# Editing an antibody against a cystatin-A-like protein

The target, a cystatin-A-like protein from Ovalentaria: MTDFCHEGWSETEPATEEIQRICDEVKGQVEERTNTKYGIFRALQYRSQVVEGMNYLIKIHAGGFIYLHVMVFEAYGGKLSVIGVEEGHTKEDPLVPF

The starting antibody Fv: VH: EVQLVESGGGLVQPKGSLKLSCAASGFTFSEKMMNWVRQAPGKGLEWVARILSKAIDYVTYYADSVKDRFTISRDDSQSMLYLQMNNLKTEDTAMYYCVRGNGDYWGQGTSVTVSS VL: DIQMTQSPASLSASVGETVTITCRASGNIHNVLAWFQQKQGKSPQLLVYNAKKLADGVPSRFSGSGSGTQYSLKINSLQPEDFGSYYCQHYRGAQLTFGGGTKLEIK

The antibody sits across several parts of the target: the N-terminal segment with D3 and F4, a hairpin carrying V50 and E52, the region around E74 and Y76, and a helix bearing E18. Numbering is sequential along each chain, and antibody residues are always labelled heavy or light.

All structures and binding effects here are computed, not measured. Each round edits the best design so far, called the parent, and only a predicted improvement is carried forward.

## The rim of the site

Round 1 makes light Q95E in CDR-L3, where the glutamine has no stable target contact. The variant's predicted engagement with the target remains steady. The glutamate finds no partner either, which probably explains why its charge matters little.

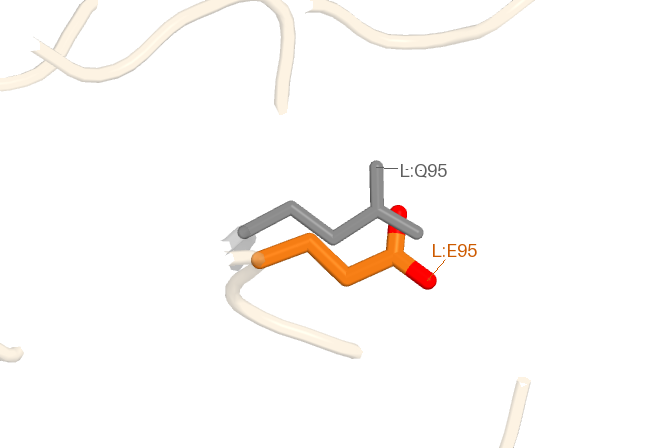
Light Q95E, with the old side chain gray and the new one orange; target residues, blue in other close-ups, are too distant to appear. In every panel, a dashed line is a polar contact in that particular model; the description keeps to bonds found in a majority of the models.

Round 2 tries heavy G101R in CDR-H3, replacing a glycine with no regular contact. Binding is predicted to stay put. The arginine only grazes target D3, while heavy N102, heavy D104 and light L46 lose their packing on target F4, at no apparent net cost.

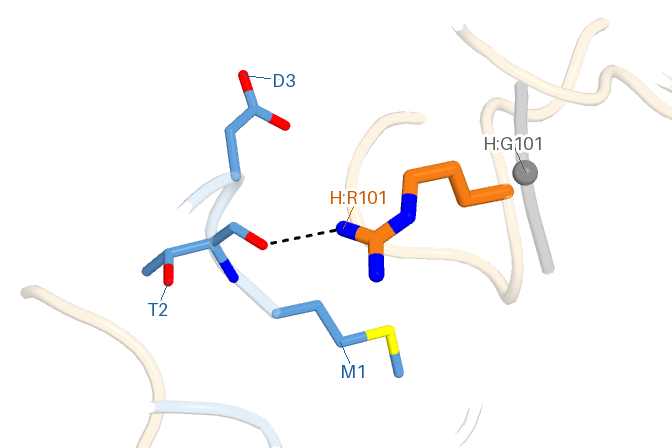
Heavy G101R with target M1, T2 and D3.

Round 3 combines heavy K32N + light N50H. The old heavy lysine brushes target D3 and E52, and the old light asparagine brushes target E7. Against the parent, the pair ties on predicted binding. The new residues skim target T2 and G8 respectively, and heavy R100 gains a salt bridge to target D3, apparently too little to matter.

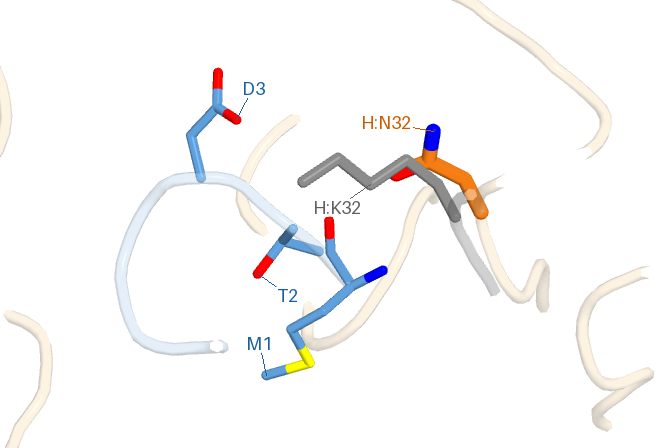
Heavy K32N with target M1, T2 and D3.

## The target's hairpin and Y76

Round 4 makes light Y91I in CDR-L3, where the tyrosine lies against target F4 and V50. The predicted effect on binding is detrimental. The variant cannot be placed reliably on the target, so its contacts are unknown. A short, branched side chain may fit this space poorly.

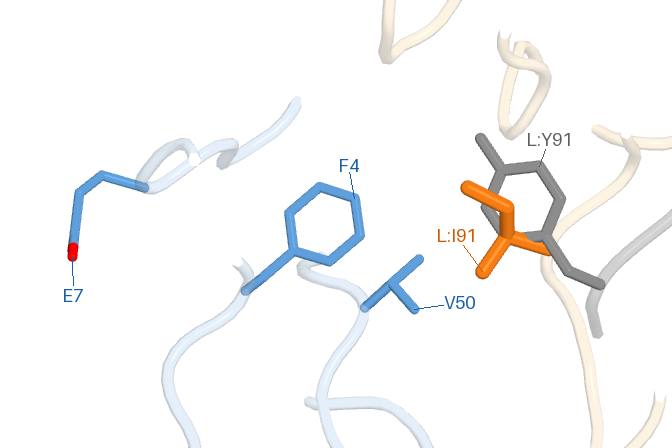
Light Y91I with target F4, E7 and V50.

Round 5 tries heavy I56M in CDR-H2, where the isoleucine rests on target E52. Modelled engagement intensifies, and this variant becomes the parent. Methionine touches the same glutamate, so the contacts alone do not explain the gain. Its longer, flexible chain may settle more comfortably there.

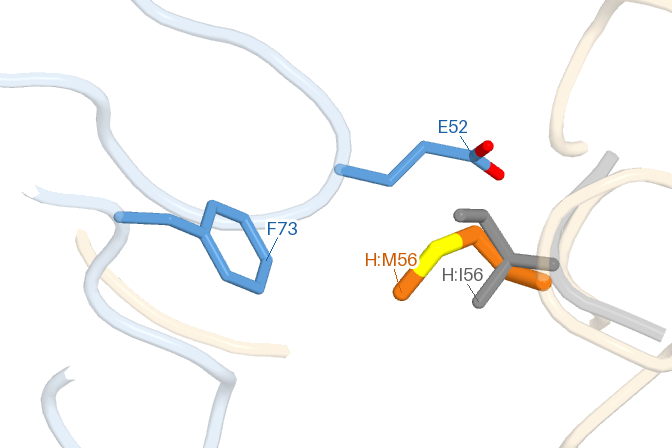
Heavy I56M with target E52 and F73.

Round 6 pairs heavy L52H + light A94F. The CDR-H2 leucine contacts target E52 and Y76, and the CDR-L3 alanine meets that same tyrosine. Predicted binding goes down sharply, and no dependable pose emerges. Two new rings could crowd target Y76, but neither edit can be blamed individually.

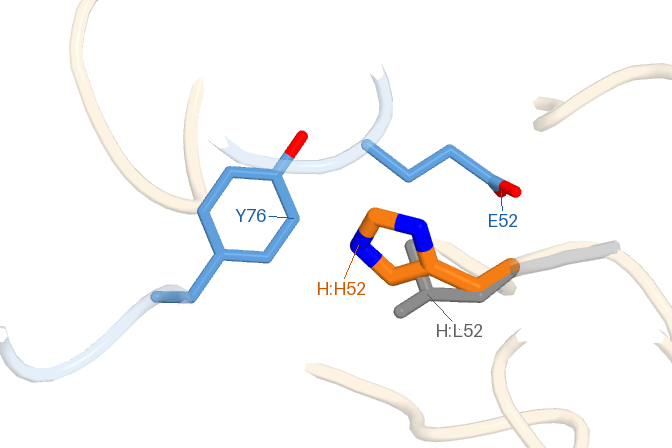
Heavy L52H, overlaid on the parent's pose, with target E52 and Y76.

Round 7 changes only that leucine beside target E52 and Y76, with heavy L52D. Against the parent, it loses heavily on predicted binding, again without a reliable pose. Aspartate would put a negative charge near target E52. Like histidine, it is also more polar than leucine, suggesting that this spot favors nonpolar packing.

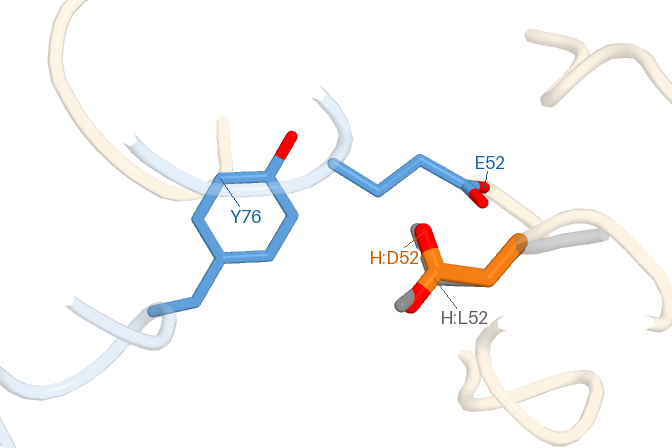
Heavy L52D, overlaid on the parent's pose, with target E52 and Y76.

Round 8 makes light Y91M + light A94D, replacing the tyrosine on target F4 and V50 and the alanine on target Y76. The computed effect on binding is neutral. Methionine keeps only target V50, and aspartate still meets target Y76. The pose shifts: heavy N102, heavy D104 and light L46 leave target F4, while light H30, N31 and N50 gain hydrogen bonds to target S48, E13 and G8 respectively. These changes may cancel out.

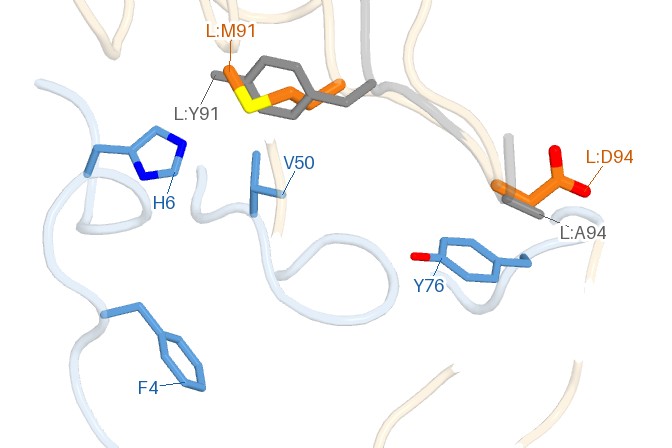
Light Y91M + light A94D with target F4, H6, V50 and Y76.

Round 9 replaces the same tyrosine on target F4 and V50, this time with light Y91R. Predicted engagement holds steady. Arginine hardly reaches target V50, and another shift trades packing on target F4 for hydrogen bonds from light N31 and N50 to target E13 and G8. Such compensation may be why the long, flexible replacements are tolerated where isoleucine is not.

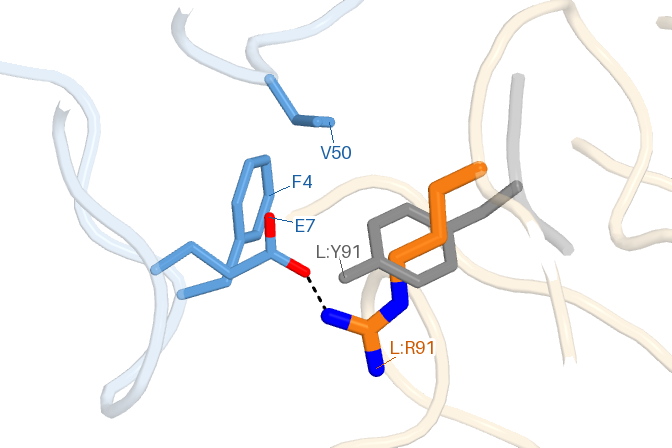
Light Y91R with target F4, E7 and V50.

## The target's N-terminus and acidic side chains

Round 10 combines heavy N102T + light D56G. The CDR-H3 asparagine touches target F4, while the CDR-L2 aspartate contacts target T2 and hydrogen-bonds to the backbone of target M1. Binding is expected to stay put. Threonine reaches target F4 and C5, glycine has no lasting contact, and light N31 gains a hydrogen bond to target E13. The gains may offset the losses.

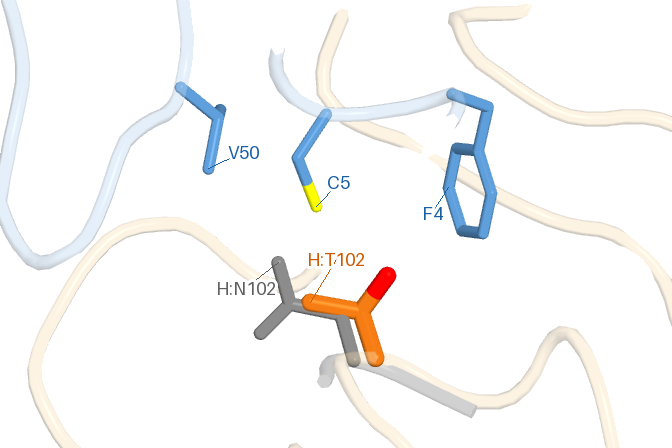
Heavy N102T with target F4, C5 and V50.

Round 11 tries heavy K32V in CDR-H1. In the current parent, this lysine forms a salt bridge with target D3. The variant ties on modelled binding. Valine makes only glancing contact with that aspartate, so, in keeping with round 3, the lysine appears dispensable.

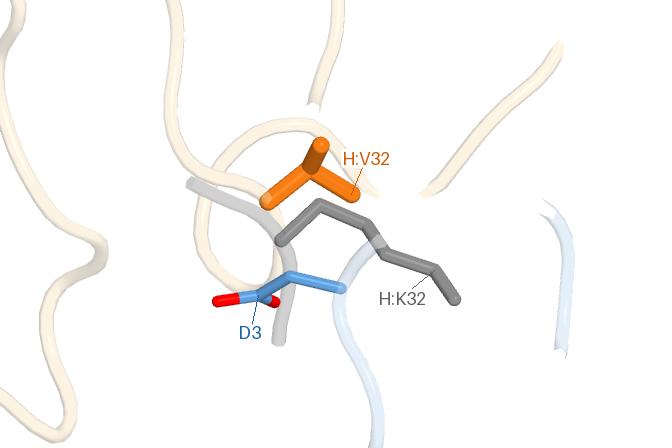
Heavy K32V with target D3.

Round 12 makes light R92N in CDR-L3, where the arginine forms salt bridges with target E18 and E74. The predicted effect on binding is unfavorable. The antibody adopts a different pose, with asparagine against target V51 and hydrogen-bonded to target Y76. A short, neutral residue probably cannot replace a positive charge that ties together two acidic side chains.

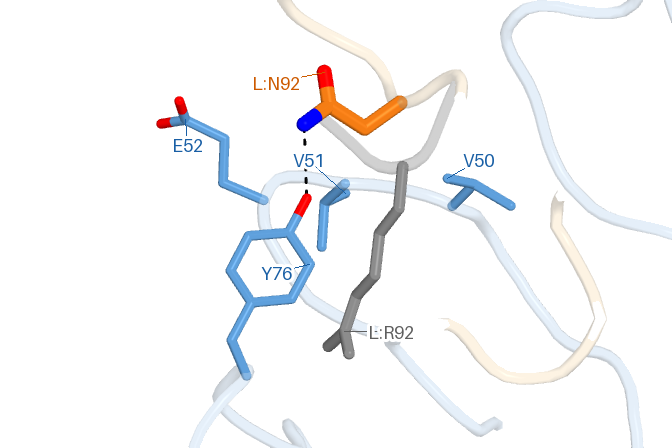
Light R92N, with the parent overlaid on the new pose, near target V50, V51, E52 and Y76.

Round 13 pairs heavy N102H + heavy D104L in CDR-H3. Both old residues touch target F4, and the aspartate sits close to the like charge of target D3. Predicted engagement intensifies, and both edits enter the parent. In a shifted pose, histidine spans target F4 and V50, and leucine lies against target D3. Heavy M56 gains target F73 and light Y49 gains target C5, while light V32 loses target M54. Broader packing and relief of charge repulsion could both contribute.

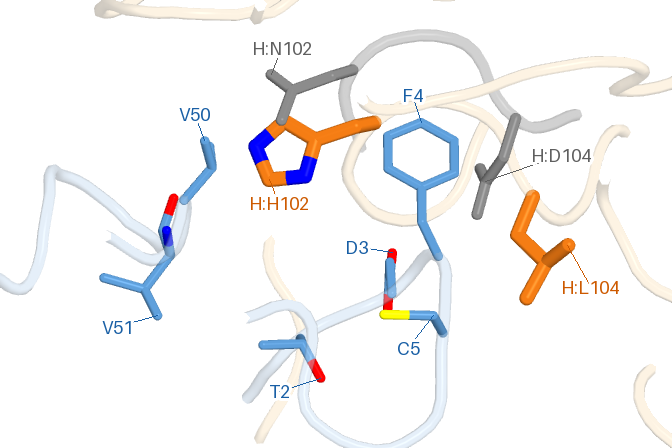
Heavy N102H + heavy D104L with target D3, F4, V50 and their neighbors.

Round 14 makes heavy H102N, reverting the histidine on target F4 and V50 while keeping heavy L104. Computed binding goes down. Asparagine holds target F4 but misses V50, and light Y49 loses target C5. This isolates a contribution from the histidine, probably through its ring bridging two parts of the target. It does not establish how much the leucine adds.

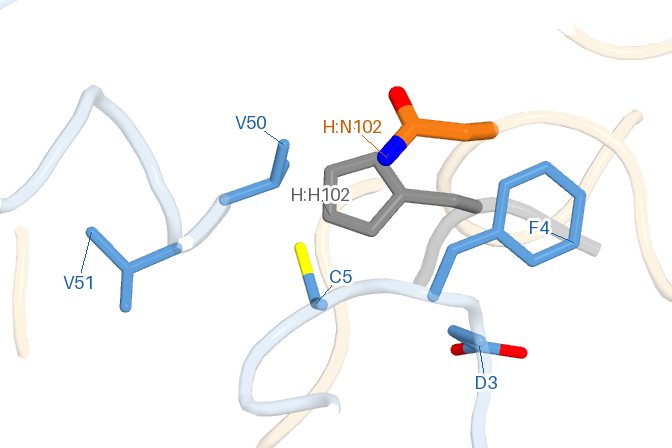
Heavy H102N with target F4, C5, V50 and their neighbors.

## Across the site: hairpin, helix and N-terminus

Round 15 tries heavy M56T, where the methionine now touches target E52 and F73. Against the parent, it loses on predicted binding. Threonine stays on target E52 and adds a hydrogen bond to it, but no longer reaches target F73. Elsewhere, light H30 gains target Y46 and Y56, and light Y49 loses target C5. Methionine has now outperformed two shorter, branched residues, suggesting that reach or flexibility counts for more than a hydrogen bond here.

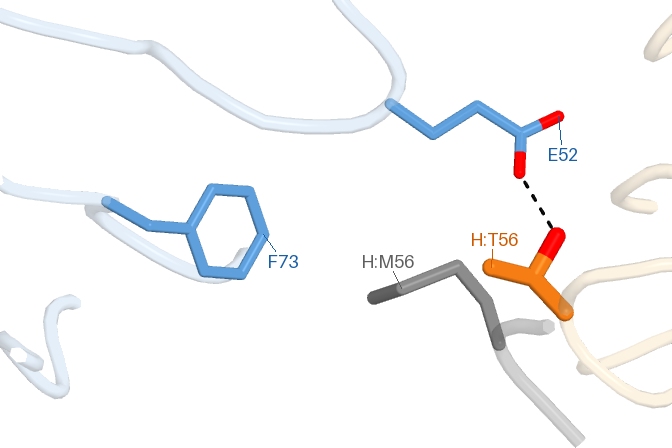
Heavy M56T with target E52 and F73.

Round 16 makes light H30L in CDR-L1, where the parent's histidine only brushes target E18. The predicted effect on binding is favorable, and the edit is kept. Leucine nestles against target E18, I19 and Y56. Light N28 and R92 gain packing on target E18 and light V32 regains target M54, although heavy M56 loses target F73. A nonpolar side chain plausibly suits this patch, where a helix isoleucine lies near a strand tyrosine.

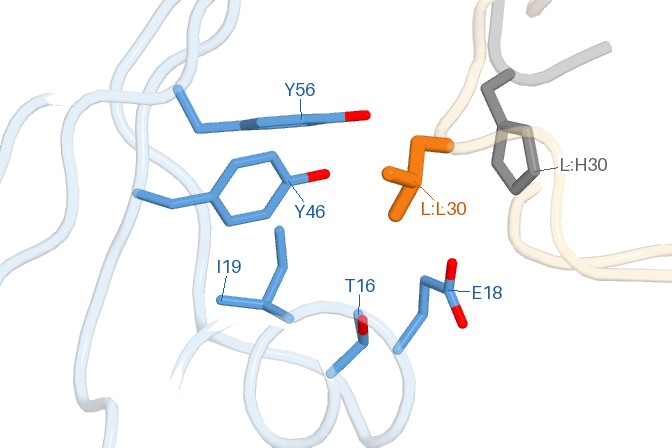
Light H30L with target T16, E18, I19, Y46 and Y56.

Round 17 combines heavy L104I + light Y91S. The leucine contacts target D3 and F4, and the tyrosine contacts target F4 and V50. Predicted engagement fades, so the parent stands. Isoleucine retains only target D3, and serine scarcely reaches target F4. Reduced cover of that phenylalanine is a plausible cause, though the two edits cannot be separated.

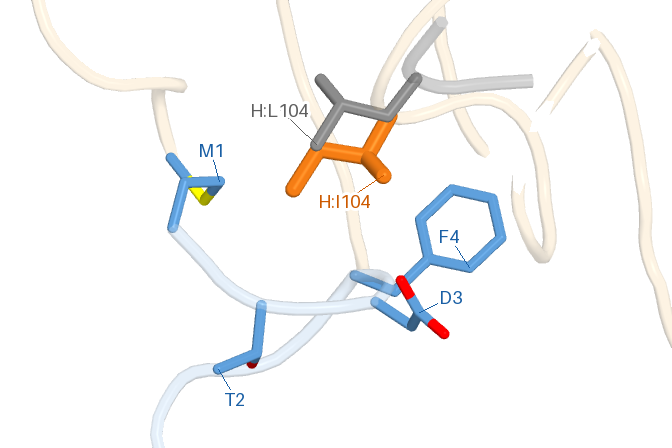
Heavy L104I with target M1, T2, D3 and F4.

## What this target wants

The best design carries heavy I56M + heavy N102H + heavy D104L + light H30L. It is predicted to bind far better than the start, with a confidently modelled interface.

Its sequence: VH: EVQLVESGGGLVQPKGSLKLSCAASGFTFSEKMMNWVRQAPGKGLEWVARILSKAMDYVTYYADSVKDRFTISRDDSQSMLYLQMNNLKTEDTAMYYCVRGHGLYWGQGTSVTVSS VL: DIQMTQSPASLSASVGETVTITCRASGNILNVLAWFQQKQGKSPQLLVYNAKKLADGVPSRFSGSGSGTQYSLKINSLQPEDFGSYYCQHYRGAQLTFGGGTKLEIK

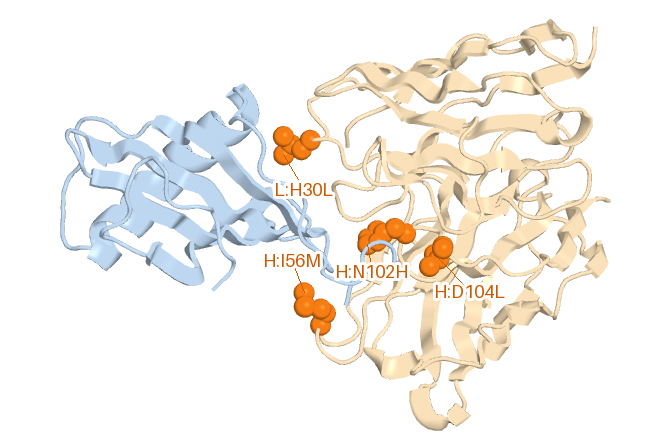
The final complex, with the target pale blue, the antibody pale orange and the changed side chains as orange spheres.

Around the target's N-terminus, the predictions favor rings that span target F4 and V50: histidine at heavy 102 and tyrosine at light 91. An uncharged leucine at heavy 104 accompanies them beside target D3. At light 91, variants with long, flexible residues tie in shifted poses, while those with shorter ones fall behind.

Beside target E52, they favor leucine at heavy 52 and the long methionine at heavy 56. Heavy S53 and R50, both untested, supply hydrogen bonds to target E52 and Y76 respectively. At the helix, they favor nonpolar leucine at light 30 and the positive charge of light R92 between target E18 and E74.

The changes to avoid, on these predictions, are a polar or acidic residue at heavy 52, a short, branched one at heavy 56, and loss of the arginine at light 92. Rim positions such as heavy 32 and light 95 tolerate the edits tried but offer no predicted gain.